Substitutions at a nanobody interface with aminoglycoside-2''-adenylyltransferase

An aspartate set between a proline and a tryptophan marks the loop at the centre of this site on aminoglycoside-2''-adenylyltransferase, an antibiotic-resistance enzyme from Bacilli. The binder is a 126-residue nanobody. All structures and binding effects described here are predicted, not measured.

Target sequence: MKMDNKNFATLNEQSKSQLLVLSEIKEIFTTLQEPFWMRGGWAIDFLLGRITRRHNDIDLVAWAYRRKEIERALVEAGYELKPVSELQTDFCKNGIDVQFCFLNRNDDGQIIGNGIPDWIWREDALPTQLFELYGLSVCVMSPHQLLEEKEVYEQIGRTPRVKDVESKKLLRKIIDDLVK

Starting binder: EVQLVESGGGVVQPGGSLRLSCAASGFDIDKSIMYWYRQAAGIERELIASIDFLGETNYVDSVKGRFTISRDNSENTMYLQMNSLRAEDTGLYYCAKIKINLRVVSTLSDRLHPVWGQGTLVTVSS

The predicted pose of the binder on its target:
Amino acid sequence: MKMDNKNFATLNEQSKSQLLVLSEIKEIFTTLQEPFWMRGGWAIDFLLGRITRRHNDIDLVAWAYRRKEIERALVEAGYELKPVSELQTDFCKNGIDVQFCFLNRNDDGQIIGNGIPDWIWREDALPTQLFELYGLSVCVMSPHQLLEEKEVYEQIGRTPRVKDVESKKLLRKIIDDLVK
Amino acid sequence: EVQLVESGGGVVQPGGSLRLSCAASGFDIDKSIMYWYRQAAGIERELIASIDFLGETNYVDSVKGRFTISRDNSENTMYLQMNSLRAEDTGLYYCAKIKINLRVVSTLSDRLHPVWGQGTLVTVSS
Repeated sequence: MKMDNKNFATLNEQSKSQLLVLSEIKEIFTTLQEPFWMRGGWAIDFLLGRITRRHNDIDLVAWAYRRKEIERALVEAGYELKPVSELQTDFCKNGIDVQFCFLNRNDDGQIIGNGIPDWIWREDALPTQLFELYGLSVCVMSPHQLLEEKEVYEQIGRTPRVKDVESKKLLRKIIDDLVK
Repeated sequence: EVQLVESGGGVVQPGGSLRLSCAASGFDIDKSIMYWYRQAAGIERELIASIDFLGETNYVDSVKGRFTISRDNSENTMYLQMNSLRAEDTGLYYCAKIKINLRVVSTLSDRLHPVWGQGTLVTVSS
């Protein structure tokens, strides 16, 4: 029953450590009976079912109304908590960085970042479908939301990095395949 | 209710400096994405600088190193410090608040909903 999903043991140490941390976080959220979603570079890898590059951190999304319970549970599991803003809390364990963005609904029922009322998310941003990588199954933000965030950051003046160009190509391919 | 009021424009010699202000009301600038645009006669407004809700700043190449965007959250005011001014910097300078709505539209031009101030004129002349 090992995580011998074919090649887990042959992954580089950083990717193995990140996936083990993610597996622990999934167990914690299962106990809390709360959902979370993958964001960022790992989200693309889960959508594709393969690792496309090395990642510096794990980006996750969860609902703000359970934020205190989530933070307490992670601290009790040995994560160092580093508050950032109303939107975000950072965690670290064994040198692995984890970022949580916390979401809310405004009075019109639209999804927003906690404390960021001027950025309204897609209605389909948070699907319930599970994606698997190396035996670990998680929910992932919709590829439309992931792509449009990168495009909006460019519209507001951020210069795209080389990895963002490749990520957008992958996301467009994923989206094109879903239309079928 | 949302209002943006620019000030600080004027006439300045090449190589001089000006500081523009954008006073905001009806919303908190530290929770918003804020822009400075400029418009020279006969051309479209161009983005020159931005500051987001995390305080991250971005500049177009033509002003990088000469212009600095900042904000004072206690005064709900954004600033543009303009140094080493050139004749090409002449124009009407606007601040804008950007609302992003991904819910109902799919094109990039339809996702961004700016709210503009009235503009403040900067003239750089010898």

Numbering is sequential along each chain and follows no antibody scheme. Initially, the binder's CDR3 pairs backbone to backbone with target loop residues D118 and I120 and also meets the helix bearing E148 to I156. Each mutant derives from, and is compared with, the incumbent, meaning the best design so far.

1. The binder is altered by D52->Y, replacing a CDR2 aspartate that forms a salt bridge with target R158. Its predicted grip stays about the same, and the incumbent stands. The tyrosine rests against target Y153 and I156, perhaps offsetting the bridge and other lost contacts.

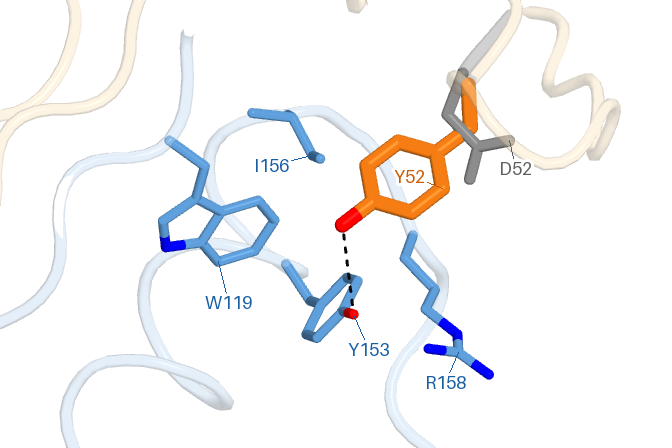
D52->Y, with the old side chain gray, the new one orange, and target W119, Y153, I156 and R158 blue. The close-ups each come from a single predicted structure, whose polar contacts are dashed; only those that persist from model to model count as bonds in the text.

2. S50->I + D52->R + L112->T changes residues that respectively hydrogen-bond to the target's I156 backbone, pair with R158 and lie against Q155. The complex is predicted to bind less tightly than the incumbent. No reliable structure emerges, although the new arginine may repel target R158.

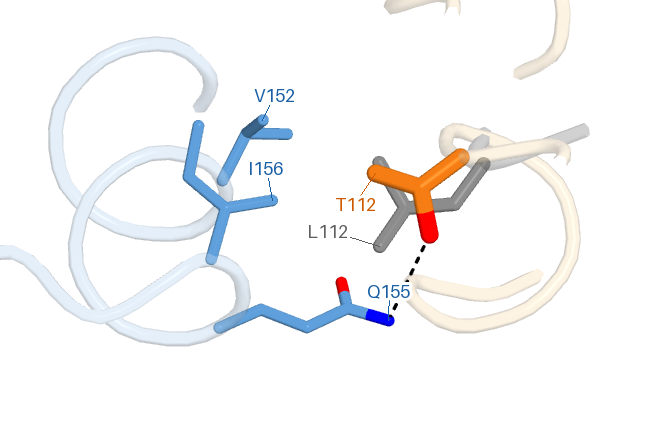
L112->T beside target V152, Q155 and I156.

3. S32->A removes a hydroxyl from a CDR1 residue that grazes target D118. Interaction is expected to be essentially unaffected, and the incumbent stays. Alanine keeps the marginal contact, while binder K99 gains one with target I120.

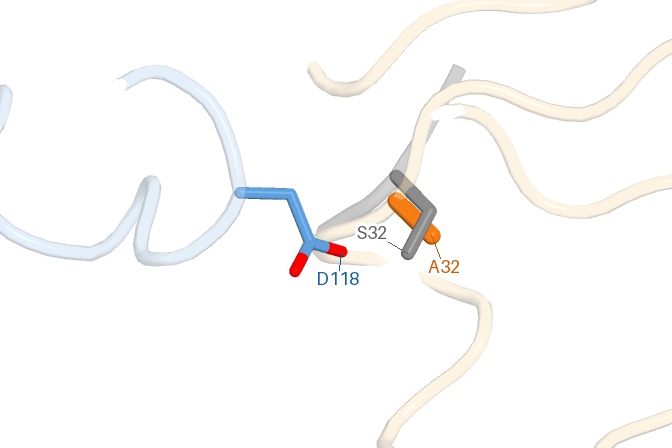
S32->A beside target D118.

4. K97->H + I98->N alters two CDR3 residues, the first salt-bridged to target D118 and the second just brushing it. The complex is predicted to form far less readily. Its geometry is uncertain, but histidine, mostly uncharged at neutral pH, is plausibly a poorer partner for aspartate.

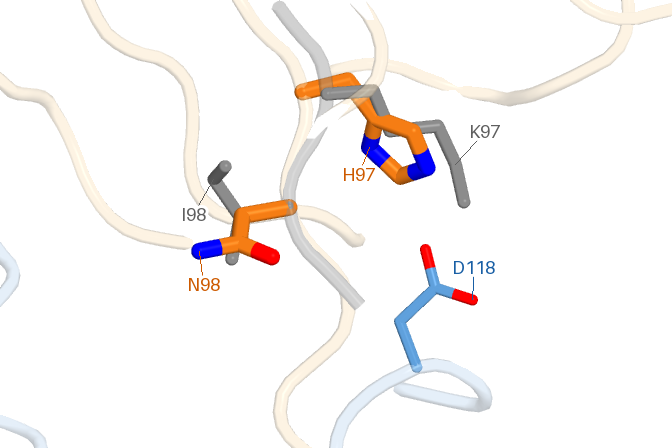
K97->H + I98->N near target D118.

5. K99->H + I100->K replaces a lysine lying against target D118 and an isoleucine that pairs with the loop backbone while contacting target W119 and V152. Predicted recognition is much poorer than in the incumbent. The new contacts cannot be assigned, but placing a charge among these nonpolar neighbours is probably costly.

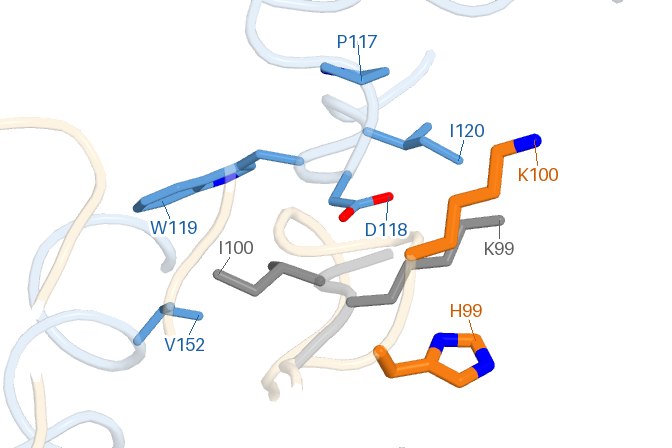
K99->H + I100->K laid onto the earlier design's pose, with target D118, W119, I120 and V152.

6. The binder is altered by I33->V + I100->F, where both original residues touch target W119, the first also reaching I156 and the second V152. Its modelled grip loosens. No dependable placement results; phenylalanine may fit poorly, or valine may leave a gap.

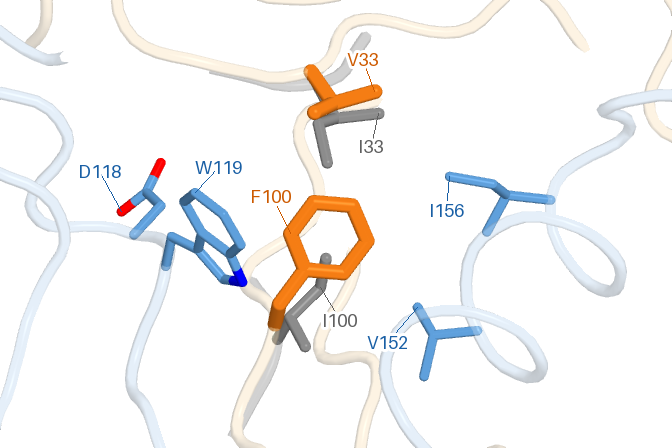
I33->V + I100->F with target D118, W119, V152 and I156.

7. R103->S + L108->I replaces an arginine that touches target Q110 and pairs with E123, and a leucine resting on target E151 and Q155. The complex is predicted to bind more tightly, and this mutant becomes the incumbent. Serine hydrogen-bonds to target Q110, while isoleucine preserves leucine's contacts, including a backbone hydrogen bond to Q155. Elsewhere, binder F53 trades target W119 for L87, and binder Y35 and S50 each lose a hydrogen bond. The salt bridge seems dispensable, but neither substitution can be credited alone.

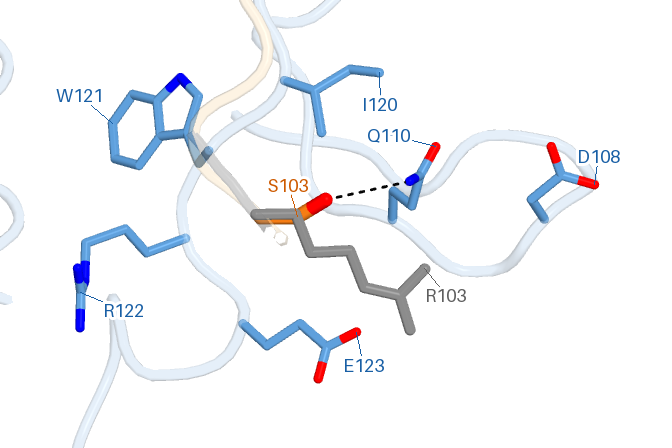
R103->S with target Q110, R122 and E123.

8. N58->T + I98->Y + I100->N changes residues that skim target G157 and R158, graze D118, and sit against W119 and V152, respectively. Interaction is expected to be strongly disfavoured. The binding mode is unresolved, though a polar amide at binder position 100 may suit its nonpolar surroundings badly.

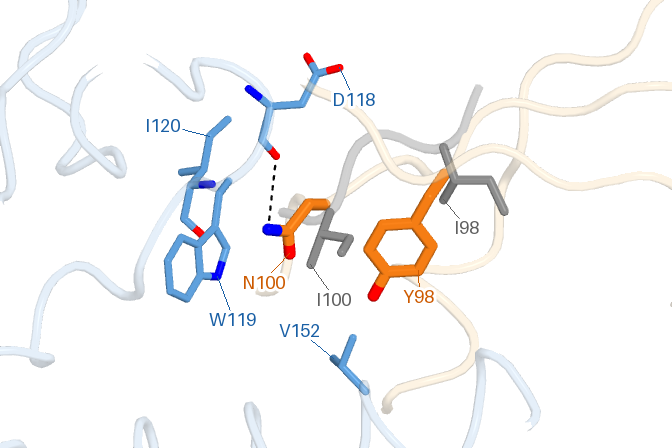
I98->Y + I100->N with target D118, W119, I120 and V152.

9. In D28->L + N101->D + R111->K, the original aspartate has no steady partner, the asparagine touches target I120, and the arginine bridges target E148 and E151 while contacting V152. The complex is predicted to form far less readily. Without a trustworthy structure the cause is unclear, although a new carboxylate near this acidic site could contribute.

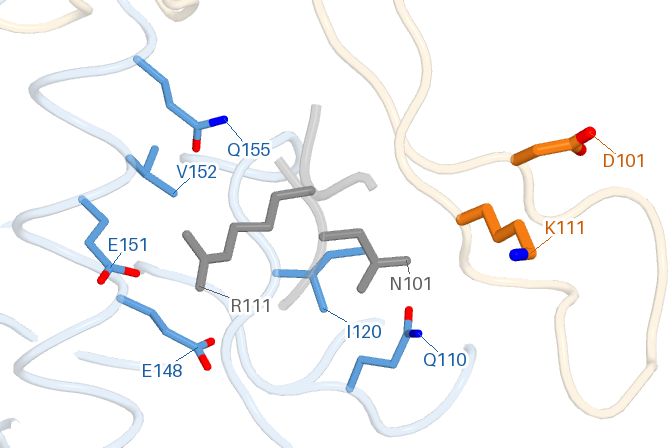
N101->D + R111->K laid onto the earlier design's pose, with target I120, E148 and E151.

10. L102->R replaces a leucine that shares a backbone hydrogen bond with target I120 and nestles against W121, R122 and E148. Predicted recognition is far poorer than in the incumbent. No firm arrangement is found, but the loss belongs to this substitution alone, suggesting that the space suits a compact hydrophobic group better than a long, charged one.

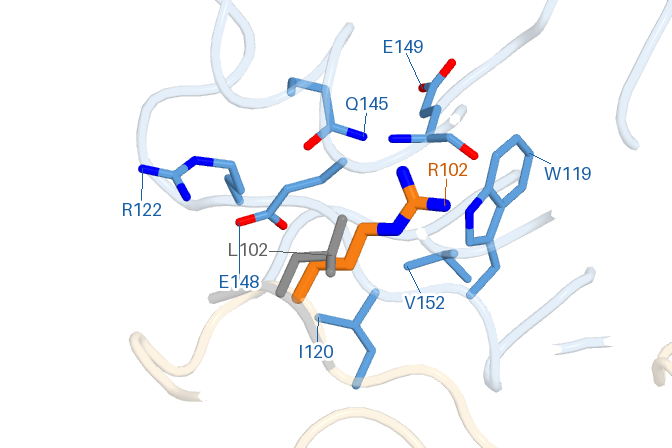
L102->R with target I120, R122, Q145 and E148.

11. The binder is altered by K97->E + L102->A, affecting its salt bridge to target D118 and its packing against W121, R122 and E148. Its computed grip loosens greatly. The contacts are undetermined, but glutamate would likely repel target D118, and alanine may leave the leucine's space unfilled.

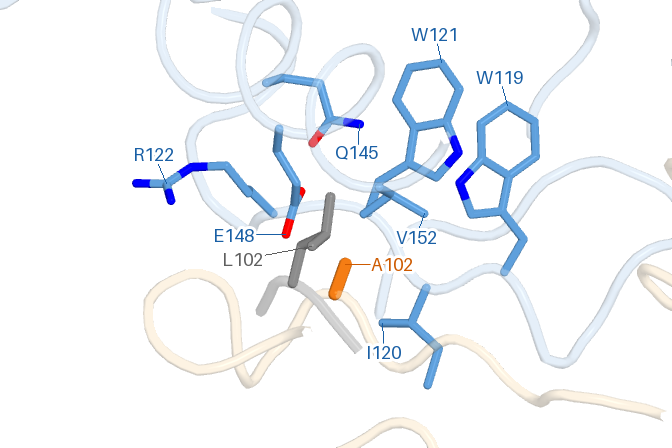
L102->A with target I120, W121, R122 and E148.

12. S50->L + N101->G replaces a serine now lacking steady contact and the asparagine against target I120. The complex is predicted to bind far less tightly than the incumbent. It cannot be modelled with assurance; glycine might make the paired CDR3 segment too flexible, or leucine might crowd the interface.

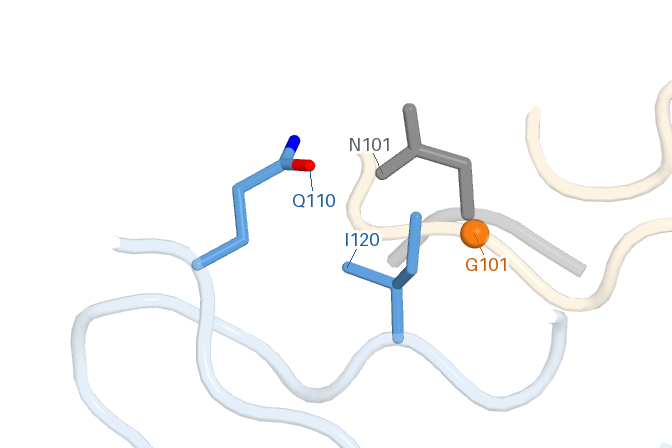
N101->G with target Q110 and I120.

13. L54->V + K97->H + R111->V changes residues that respectively brush target S85, pair with D118, and bridge E148 and E151. Interaction is expected to be disfavoured. Binder V54 grazes target R158, histidine hydrogen-bonds to target D118, and binder V111 makes no lasting contact. The lost salt bridges probably outweigh gains elsewhere, including one between binder D52 and target R158.

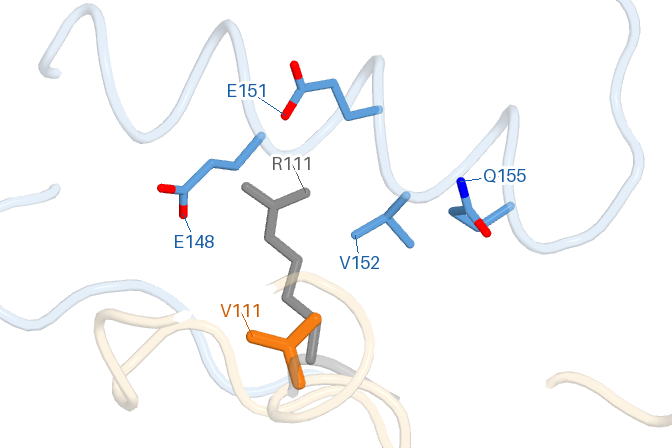
R111->V with target E148, E151, V152 and Q155.

14. S32->A recurs, now in an incumbent whose serine hydrogen-bonds to target D118. The complex is predicted to form more readily, and the substitution is carried forward. Alanine only skims that aspartate, so the contacts do not explain the gain. The contrast with mutant 3 suggests a dependence on the surrounding sequence.

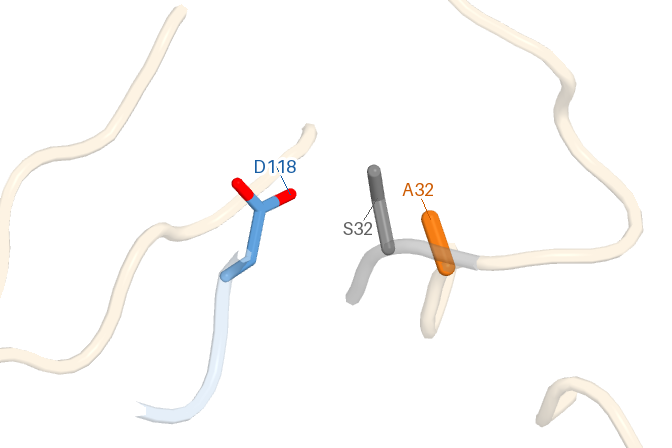
S32->A beside target D118.

15. F53->W + I100->G + S103->D replaces residues that respectively contact target L87 and I116, lie against W119 and V152, and hydrogen-bond to Q110. Predicted recognition is much poorer than in the incumbent. No convincing structure results, but glycine removes a hydrophobic side chain, and aspartate may be repelled by target E123.

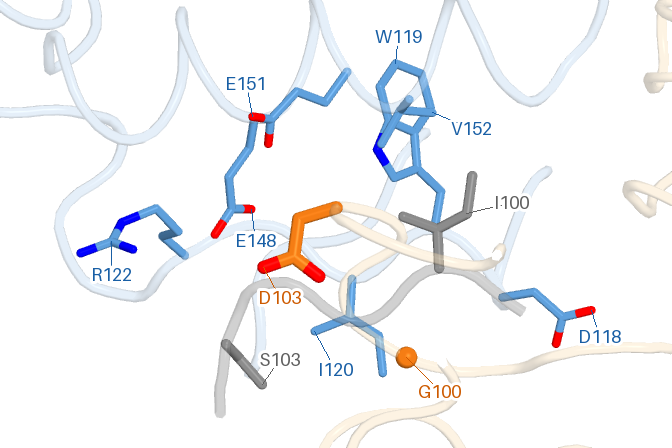
I100->G + S103->D with target D118, W119, I120 and V152.

16. The binder is altered by K31->R + R111->K + L112->I, at residues that respectively pair with target E86, bridge E148 and E151, and touch Q155 and I156. Its predicted grip tightens, and the mutant becomes the incumbent. Arginine keeps the bridge to target E86 and adds G115, while isoleucine additionally reaches target V152. Lysine bridges only target E148 and sits near the like charge of R122. Broader packing, including binder L54 on target V84 and binder I98 on target I156, may explain the gain, though no substitution is isolated.

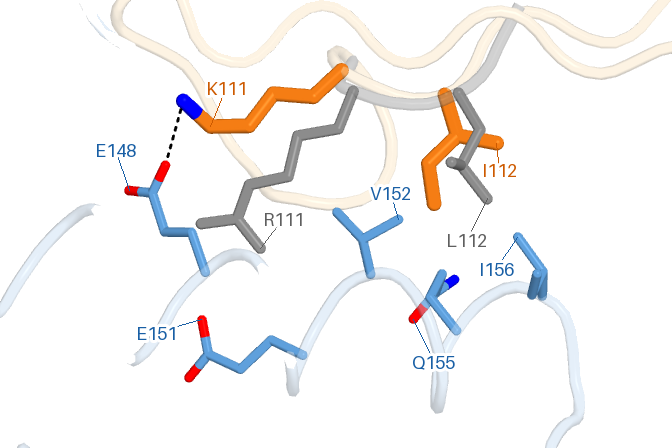
R111->K + L112->I with target E148, E151, V152, Q155 and I156.

The best design overall is mutant 16, which carries K31->R + S32->A + R103->S + L108->I + R111->K + L112->I. It is predicted to bind far better than the start, with moderate confidence in the modelled interface.

Final binder: EVQLVESGGGVVQPGGSLRLSCAASGFDIDRAIMYWYRQAAGIERELIASIDFLGETNYVDSVKGRFTISRDNSENTMYLQMNSLRAEDTGLYYCAKIKINLSVVSTISDKIHPVWGQGTLVTVSS

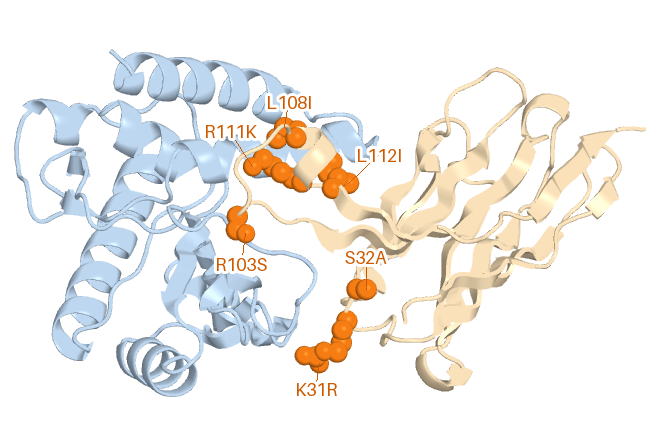
The final complex, with the target pale blue, the binder pale orange and side chains that differ from the start as orange spheres.

The predictions favour a binder whose CDR3 pairs with the target backbone at D118 and I120, using branched hydrophobic residues at binder positions 100 and 102 on either side of N101. They also favour positive side chains at binder positions 31, 97 and 111, facing target E86, D118 and E148 respectively. Aliphatic residues at binder positions 108 and 112 cover the helix, while small residues suffice at 32 and 103.

The clearest thing to avoid is arginine at binder position 102. Combined substitutions argue more tentatively against charged, polar, aromatic or absent side chains at 100, alanine at 102, aspartate or glycine at 101, and loss of positive charge at 97 or 111.